User: A glycine within a helix leaves a spot with no side chain at this site on malonate decarboxylase acyl carrier protein. How does an 81-residue minibinder meet that surface?

Target: METLSFEFPAGQPPKGRALVGCVGSGDLEVLLEPGTPGTLTIQVQTSVNGAEQRWQHLFERIFQEQTPPALNIDIHDFGATPGVVRLRLEQGFEEIGHD

Starting binder: SSPRERRALLILRVFARLVRKYFETGNPAVMSRQDVIELYDATRADIRALGYKSDREFESLLREVFRELGLDIERLFRVLQ

Model: All structures and binding outcomes here are computed, not measured. The glycine is target G83. The binder's second helix covers it and reaches target R88 and Q91, while its first helix runs along the target from R86 to E95.

User: How does the binder variant L10E/V14R fare?

Model: In the first helix, L10 rests against target E94 and E95, and V14 against E90, Q91 and E94. The variant scores below the start and has no reliable pose. Glutamate may be repelled by this acidic patch, and arginine may be crowded.

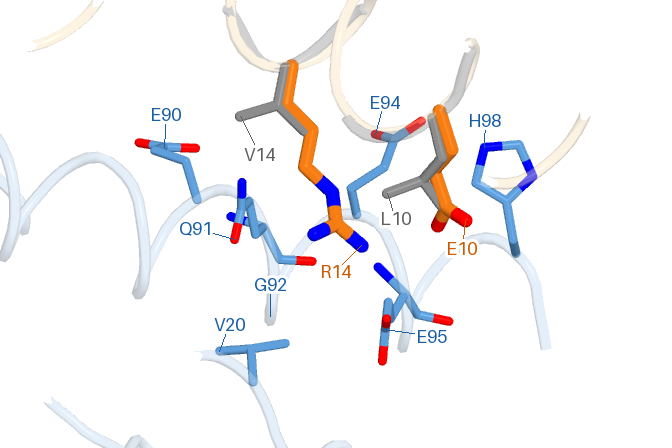
L10E/V14R overlaid on the earlier pose, with old side chains gray, new ones orange, and target residues including E90, E94 and E95 blue. These views use one predicted model apiece and draw its polar contacts as dashes; the text follows the consensus of the predictions, so the two can differ.

User: What about L10R/A49R?

Model: L10 touches those target glutamates, while A49, in the second helix, has no steady partner. Predicted binding is stronger, making this the best design so far. R10 forms a salt bridge with target E95 and touches E94 and H98. R49 meets target C22 but lies near the like-charged R88. Charge matching at position 10 seems the likelier help, though neither replacement is isolated.

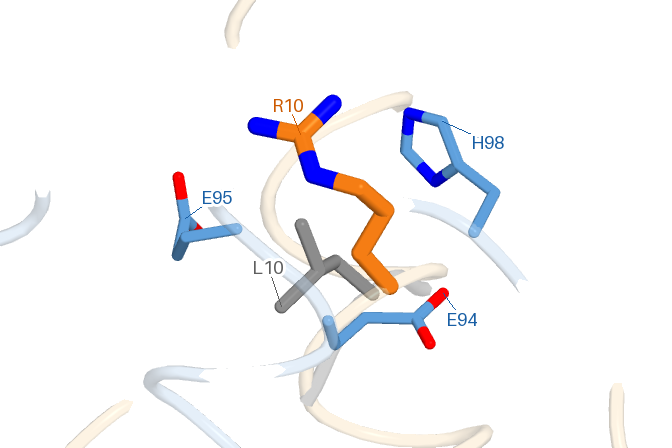
L10R beside target E94, E95 and H98.

User: Building on that, R7I/R10E?

Model: First-helix R7 only grazes target E95, with which R10 pairs. This variant is predicted to bind far worse, and its placement is uncertain. Removing positive charges and adding a negative one probably suits the acidic patch poorly.

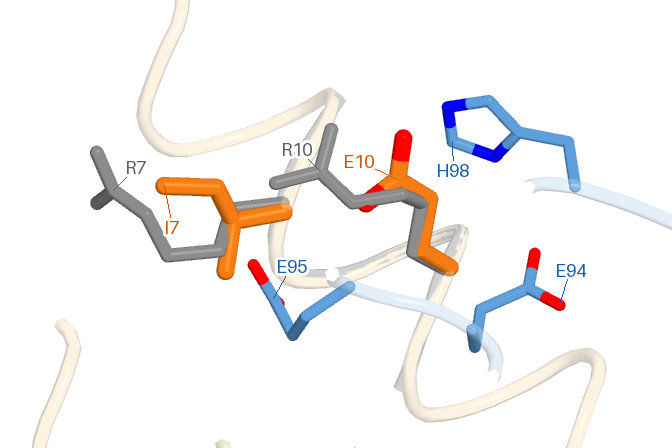
R7I/R10E overlaid on the earlier pose, near target E94, E95 and H98.

User: And R17V/D46E?

Model: First-helix R17 forms a salt bridge with target E94. Second-helix D46 forms one with target R88 and hydrogen-bonds to Q91. The pair comes out behind in the prediction, without a dependable pose. Glutamate's extra length may misplace the charge, but the effects cannot be separated.

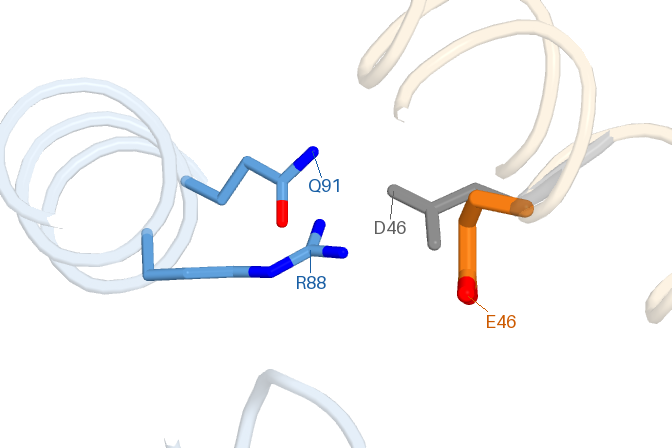
D46E overlaid on the earlier pose, near target R88 and Q91.

User: What does D46N/R49K do?

Model: D46 engages target R88 and Q91, and R49 touches target C22. The change is predicted to impair binding greatly. No trustworthy pose emerges, but lysine keeps its position's charge whereas asparagine does not, so losing the salt bridge is a plausible cause.

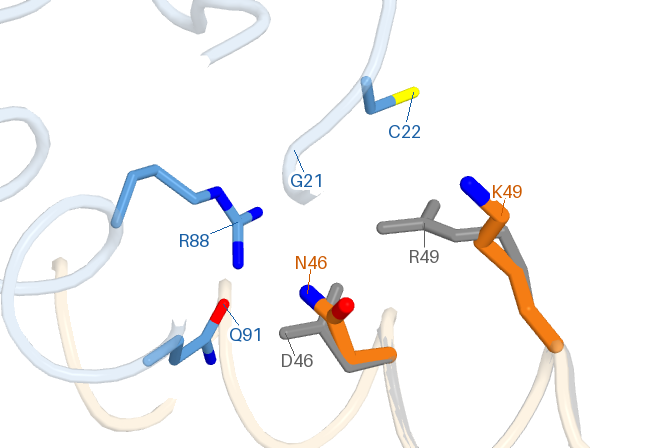
D46N/R49K with target C22, R88 and Q91.

User: How about R17H/L39F?

Model: R17 pairs with target E94, and second-helix L39 lies against target G83 and L87. Predicted binding is much stronger, and both replacements carry forward. H17 has no steady contact, while F39 covers target G83 and R86. Binder R10 gains a hydrogen bond to target H98, and binder E38 gains one to the G83 backbone. A flat ring may fit well over the glycine, although the gain belongs to the pair.

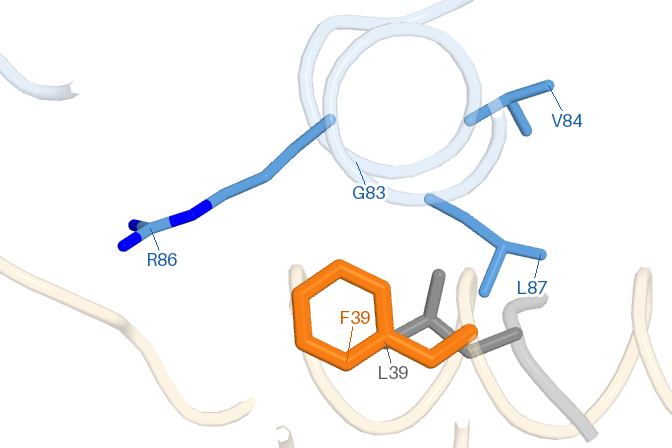
L39F among target G83, R86 and L87.

User: What happens with V14R alone?

Model: V14 nestles among target E90, Q91 and E94. The variant scores far below the best design so far and cannot be placed reliably. Despite the nearby acids, the space seems too tight for arginine.

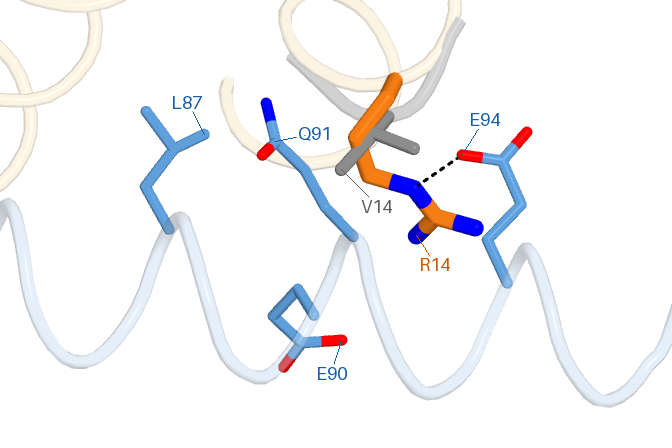
V14R facing target E90, Q91 and E94.

User: And E38M?

Model: Second-helix E38 hydrogen-bonds to target T81 and the backbone of G83. Predicted binding is far weaker. M38 still touches G83 but makes neither bond, and binder R10 stops resting against target E94. This spot appears to need a good hydrogen-bond acceptor.

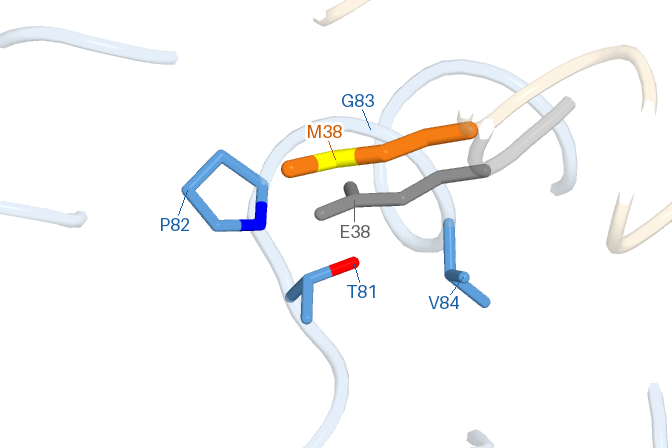
E38M near target T81 and G83.

User: What of V14I/D46W?

Model: V14 sits against target E90, Q91 and E94, and D46 bonds to target R88 and Q91. This variant comes out far behind in the prediction, with no credible pose. Both replacements add bulk and tryptophan removes a charge, so crowding or the missing salt bridge could be responsible.

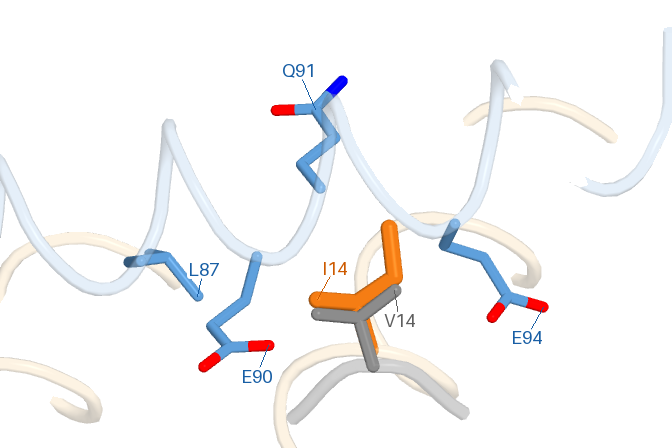
V14I beside target E90, Q91 and E94.

User: How does E38D compare?

Model: E38 bonds to target T81 and the G83 backbone. The replacement is predicted to improve binding and joins the best design so far. D38 keeps the T81 bond and touches G83, though the backbone bond goes. Binder D35 now meets G83, while binder R49 leaves target C22. The shorter acid may let the helix settle closer.

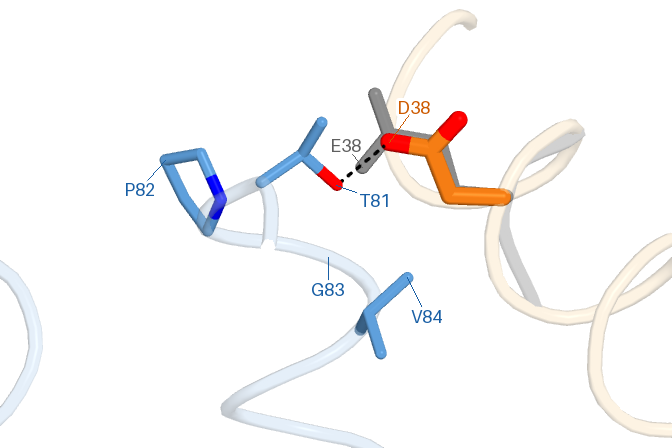
E38D next to target T81 and G83.

User: From there, R7E/R49P?

Model: R7 now forms a salt bridge with target E95, and R49 lies near target R88. The variant is predicted to bind worse. Neither new residue holds a contact, and binder R10 loses its bridge to E95. Repulsion at position 7 or proline disturbing the second helix could explain it.

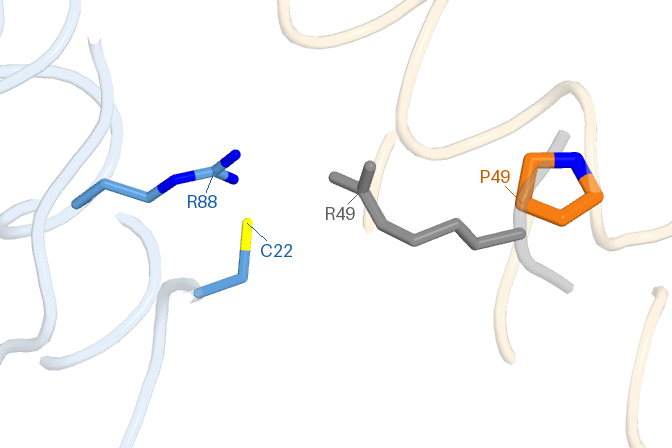
R49P with target C22 and R88.

User: What about H17K/V30Q?

Model: H17 just brushes target E90, and V30, in the binder's loop, has a backbone hydrogen bond with target R61. Predicted binding is about the same, so neither is kept. K17 forms a salt bridge with target E94, and the loop's backbone bond shifts to target R86. A bridge from position 17 seems to add little.

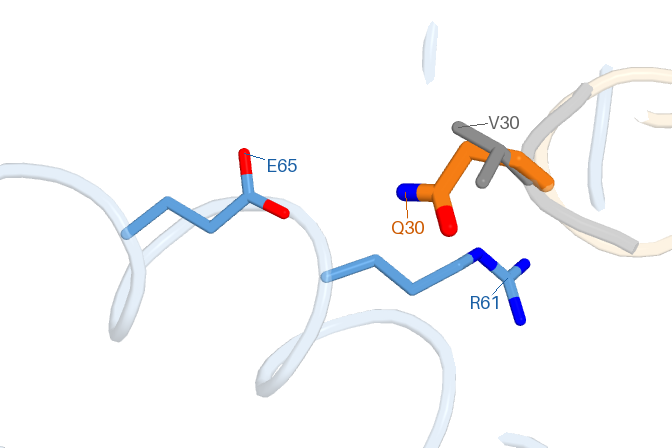
V30Q near target R61 and E65.

User: And F39E/R49I?

Model: F39 covers target G83 and R86, while R49 neighbours target R88. The variant scores far below the best design so far, and its pose is unresolved. Trading the ring for an acid probably removes useful nonpolar contact, though R49I may contribute.

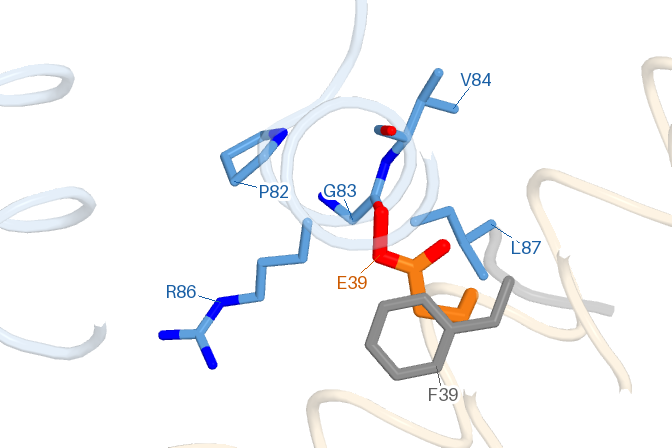
F39E among target G83, R86 and L87.

User: What does V30Y/R49N change?

Model: V30 has its backbone bond with target R61, and R49 sits by target R88. The prediction comes out about level, and neither is adopted. Y30 touches and hydrogen-bonds to target R61, E65 and R86, while N49 has no steady partner. The added contacts do not explain the unchanged result.

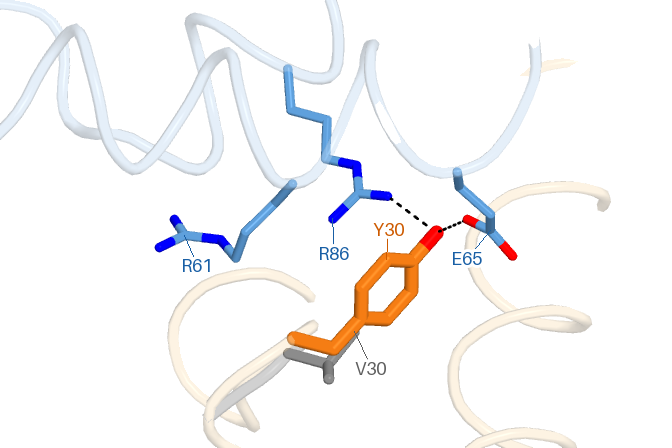
V30Y beside target R61, E65 and R86.

User: How about V14R/D35Q?

Model: V14 contacts target E90, Q91 and E94, and second-helix D35 touches target G83. Predicted binding is much weaker, with no reliable placement. V14R alone has a similar effect, so this says little about D35Q.

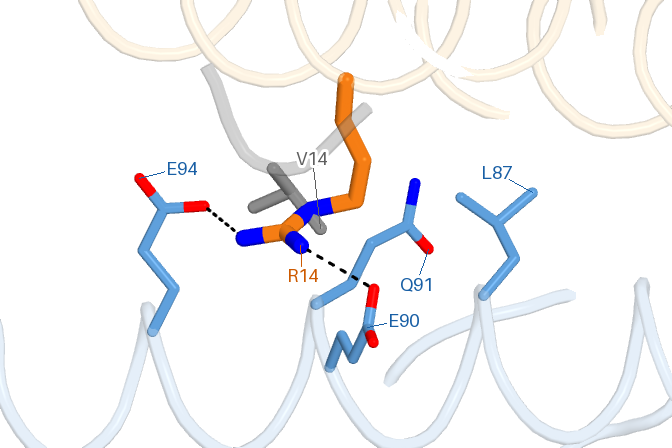
V14R with target L87, E90, Q91 and E94.

User: And F39Y?

Model: F39 lies over target G83 and R86. The variant scores about the same, and phenylalanine stays. Y39 keeps the contact with G83 but not R86, suggesting that a ring over the glycine is what counts.

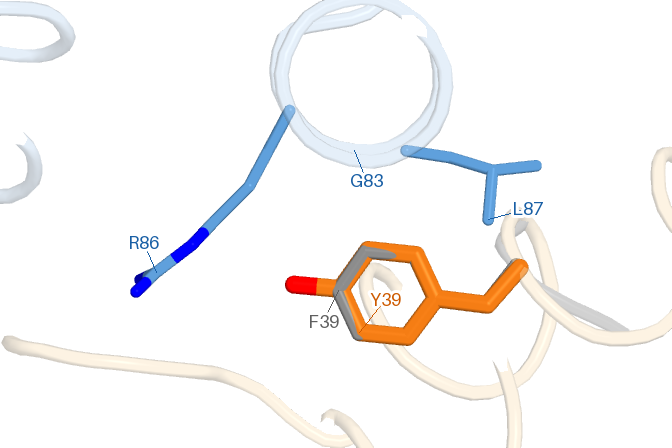
F39Y near target G83, R86 and L87.

User: What happens with L18K/F39W?

Model: First-helix L18 leans on target R86, L87 and E90, and F39 on target G83 and R86. The pair is predicted to impair binding severely. K18 touches L87 and forms a salt bridge with E90, but W39 only skims G83 and L87. Binder D35 loses target G83, and binder D38 its bond to target T81. The larger ring may lift the second helix, or lysine may be costly to bury.

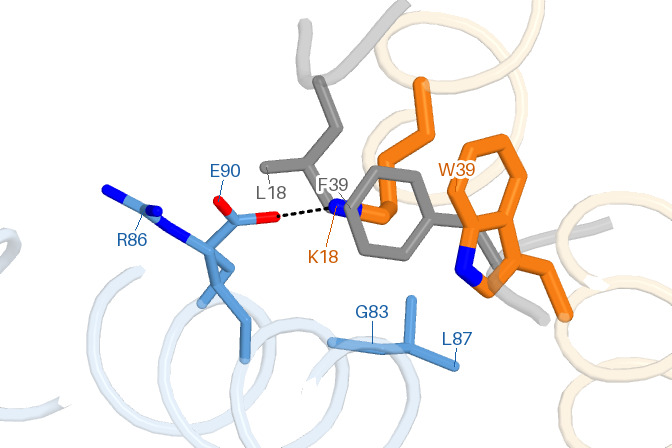
L18K/F39W facing target G83, R86, L87 and E90.

User: What about M31E/A42W?

Model: M31, in the loop, grazes target R86, and second-helix A42 lightly touches target L87 and R88. The variant comes out far behind in the prediction. E31 pairs with R86, and W42 reaches target G26, D27 and V84. However, binder L18 loses target E90, D35 loses target G83, and D38 loses its bond to target T81. Tryptophan's bulk may wedge the interface apart, though it is not tested alone.

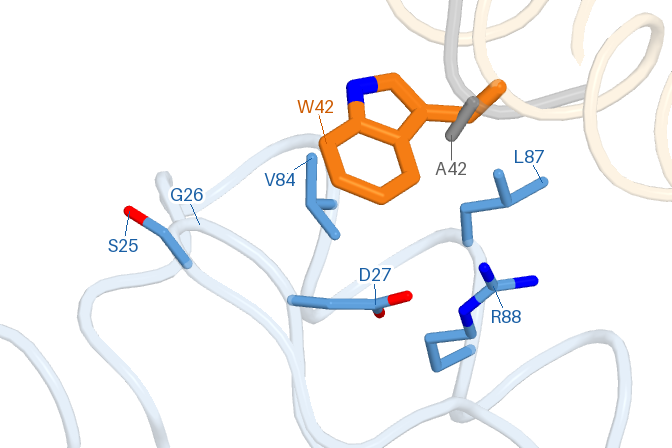
A42W among target G26, D27, V84, L87 and R88.

User: Which design ranks highest overall?

Model: The one carrying L10R/R17H/E38D/L39F/A49R. It is predicted to bind far better than the start, with a confidently modelled interface.

Final binder: SSPRERRALRILRVFAHLVRKYFETGNPAVMSRQDVIDFYDATRADIRRLGYKSDREFESLLREVFRELGLDIERLFRVLQ

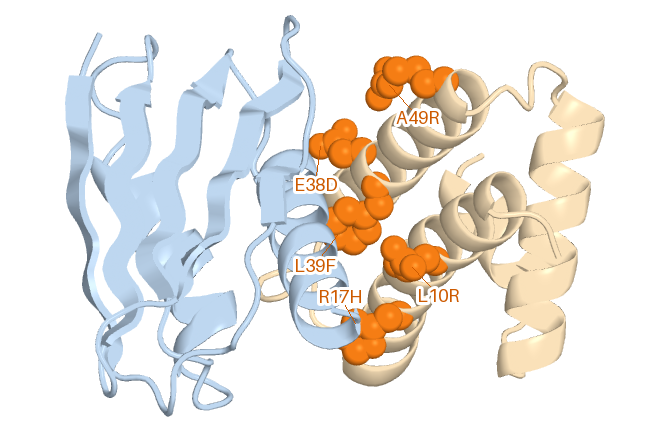
The final complex, with the target pale blue, the binder pale orange and side chains that differ from the start as orange spheres.

User: What does this target want from a binder?

Model: On the binder's first helix, the predictions favor arginines at 7 and 10 facing target E95, a compact valine at 14, and probably a nonpolar residue at 18. On the second, they favor a short acid at 38 for target T81, phenylalanine or tyrosine at 39 over target G83, and aspartate at 46 for target R88 and Q91. The evidence for 7, 10, 18 and 46 comes only from paired replacements. Binder positions 17, 30 and 49 appear more tolerant.

The predictions disfavor acids at 7, 10 or 39, arginine at 14, methionine at 38, and variants with tryptophan along the second helix's contact face. New contacts do not appear to compensate for loosening the fit around target T81 and G83.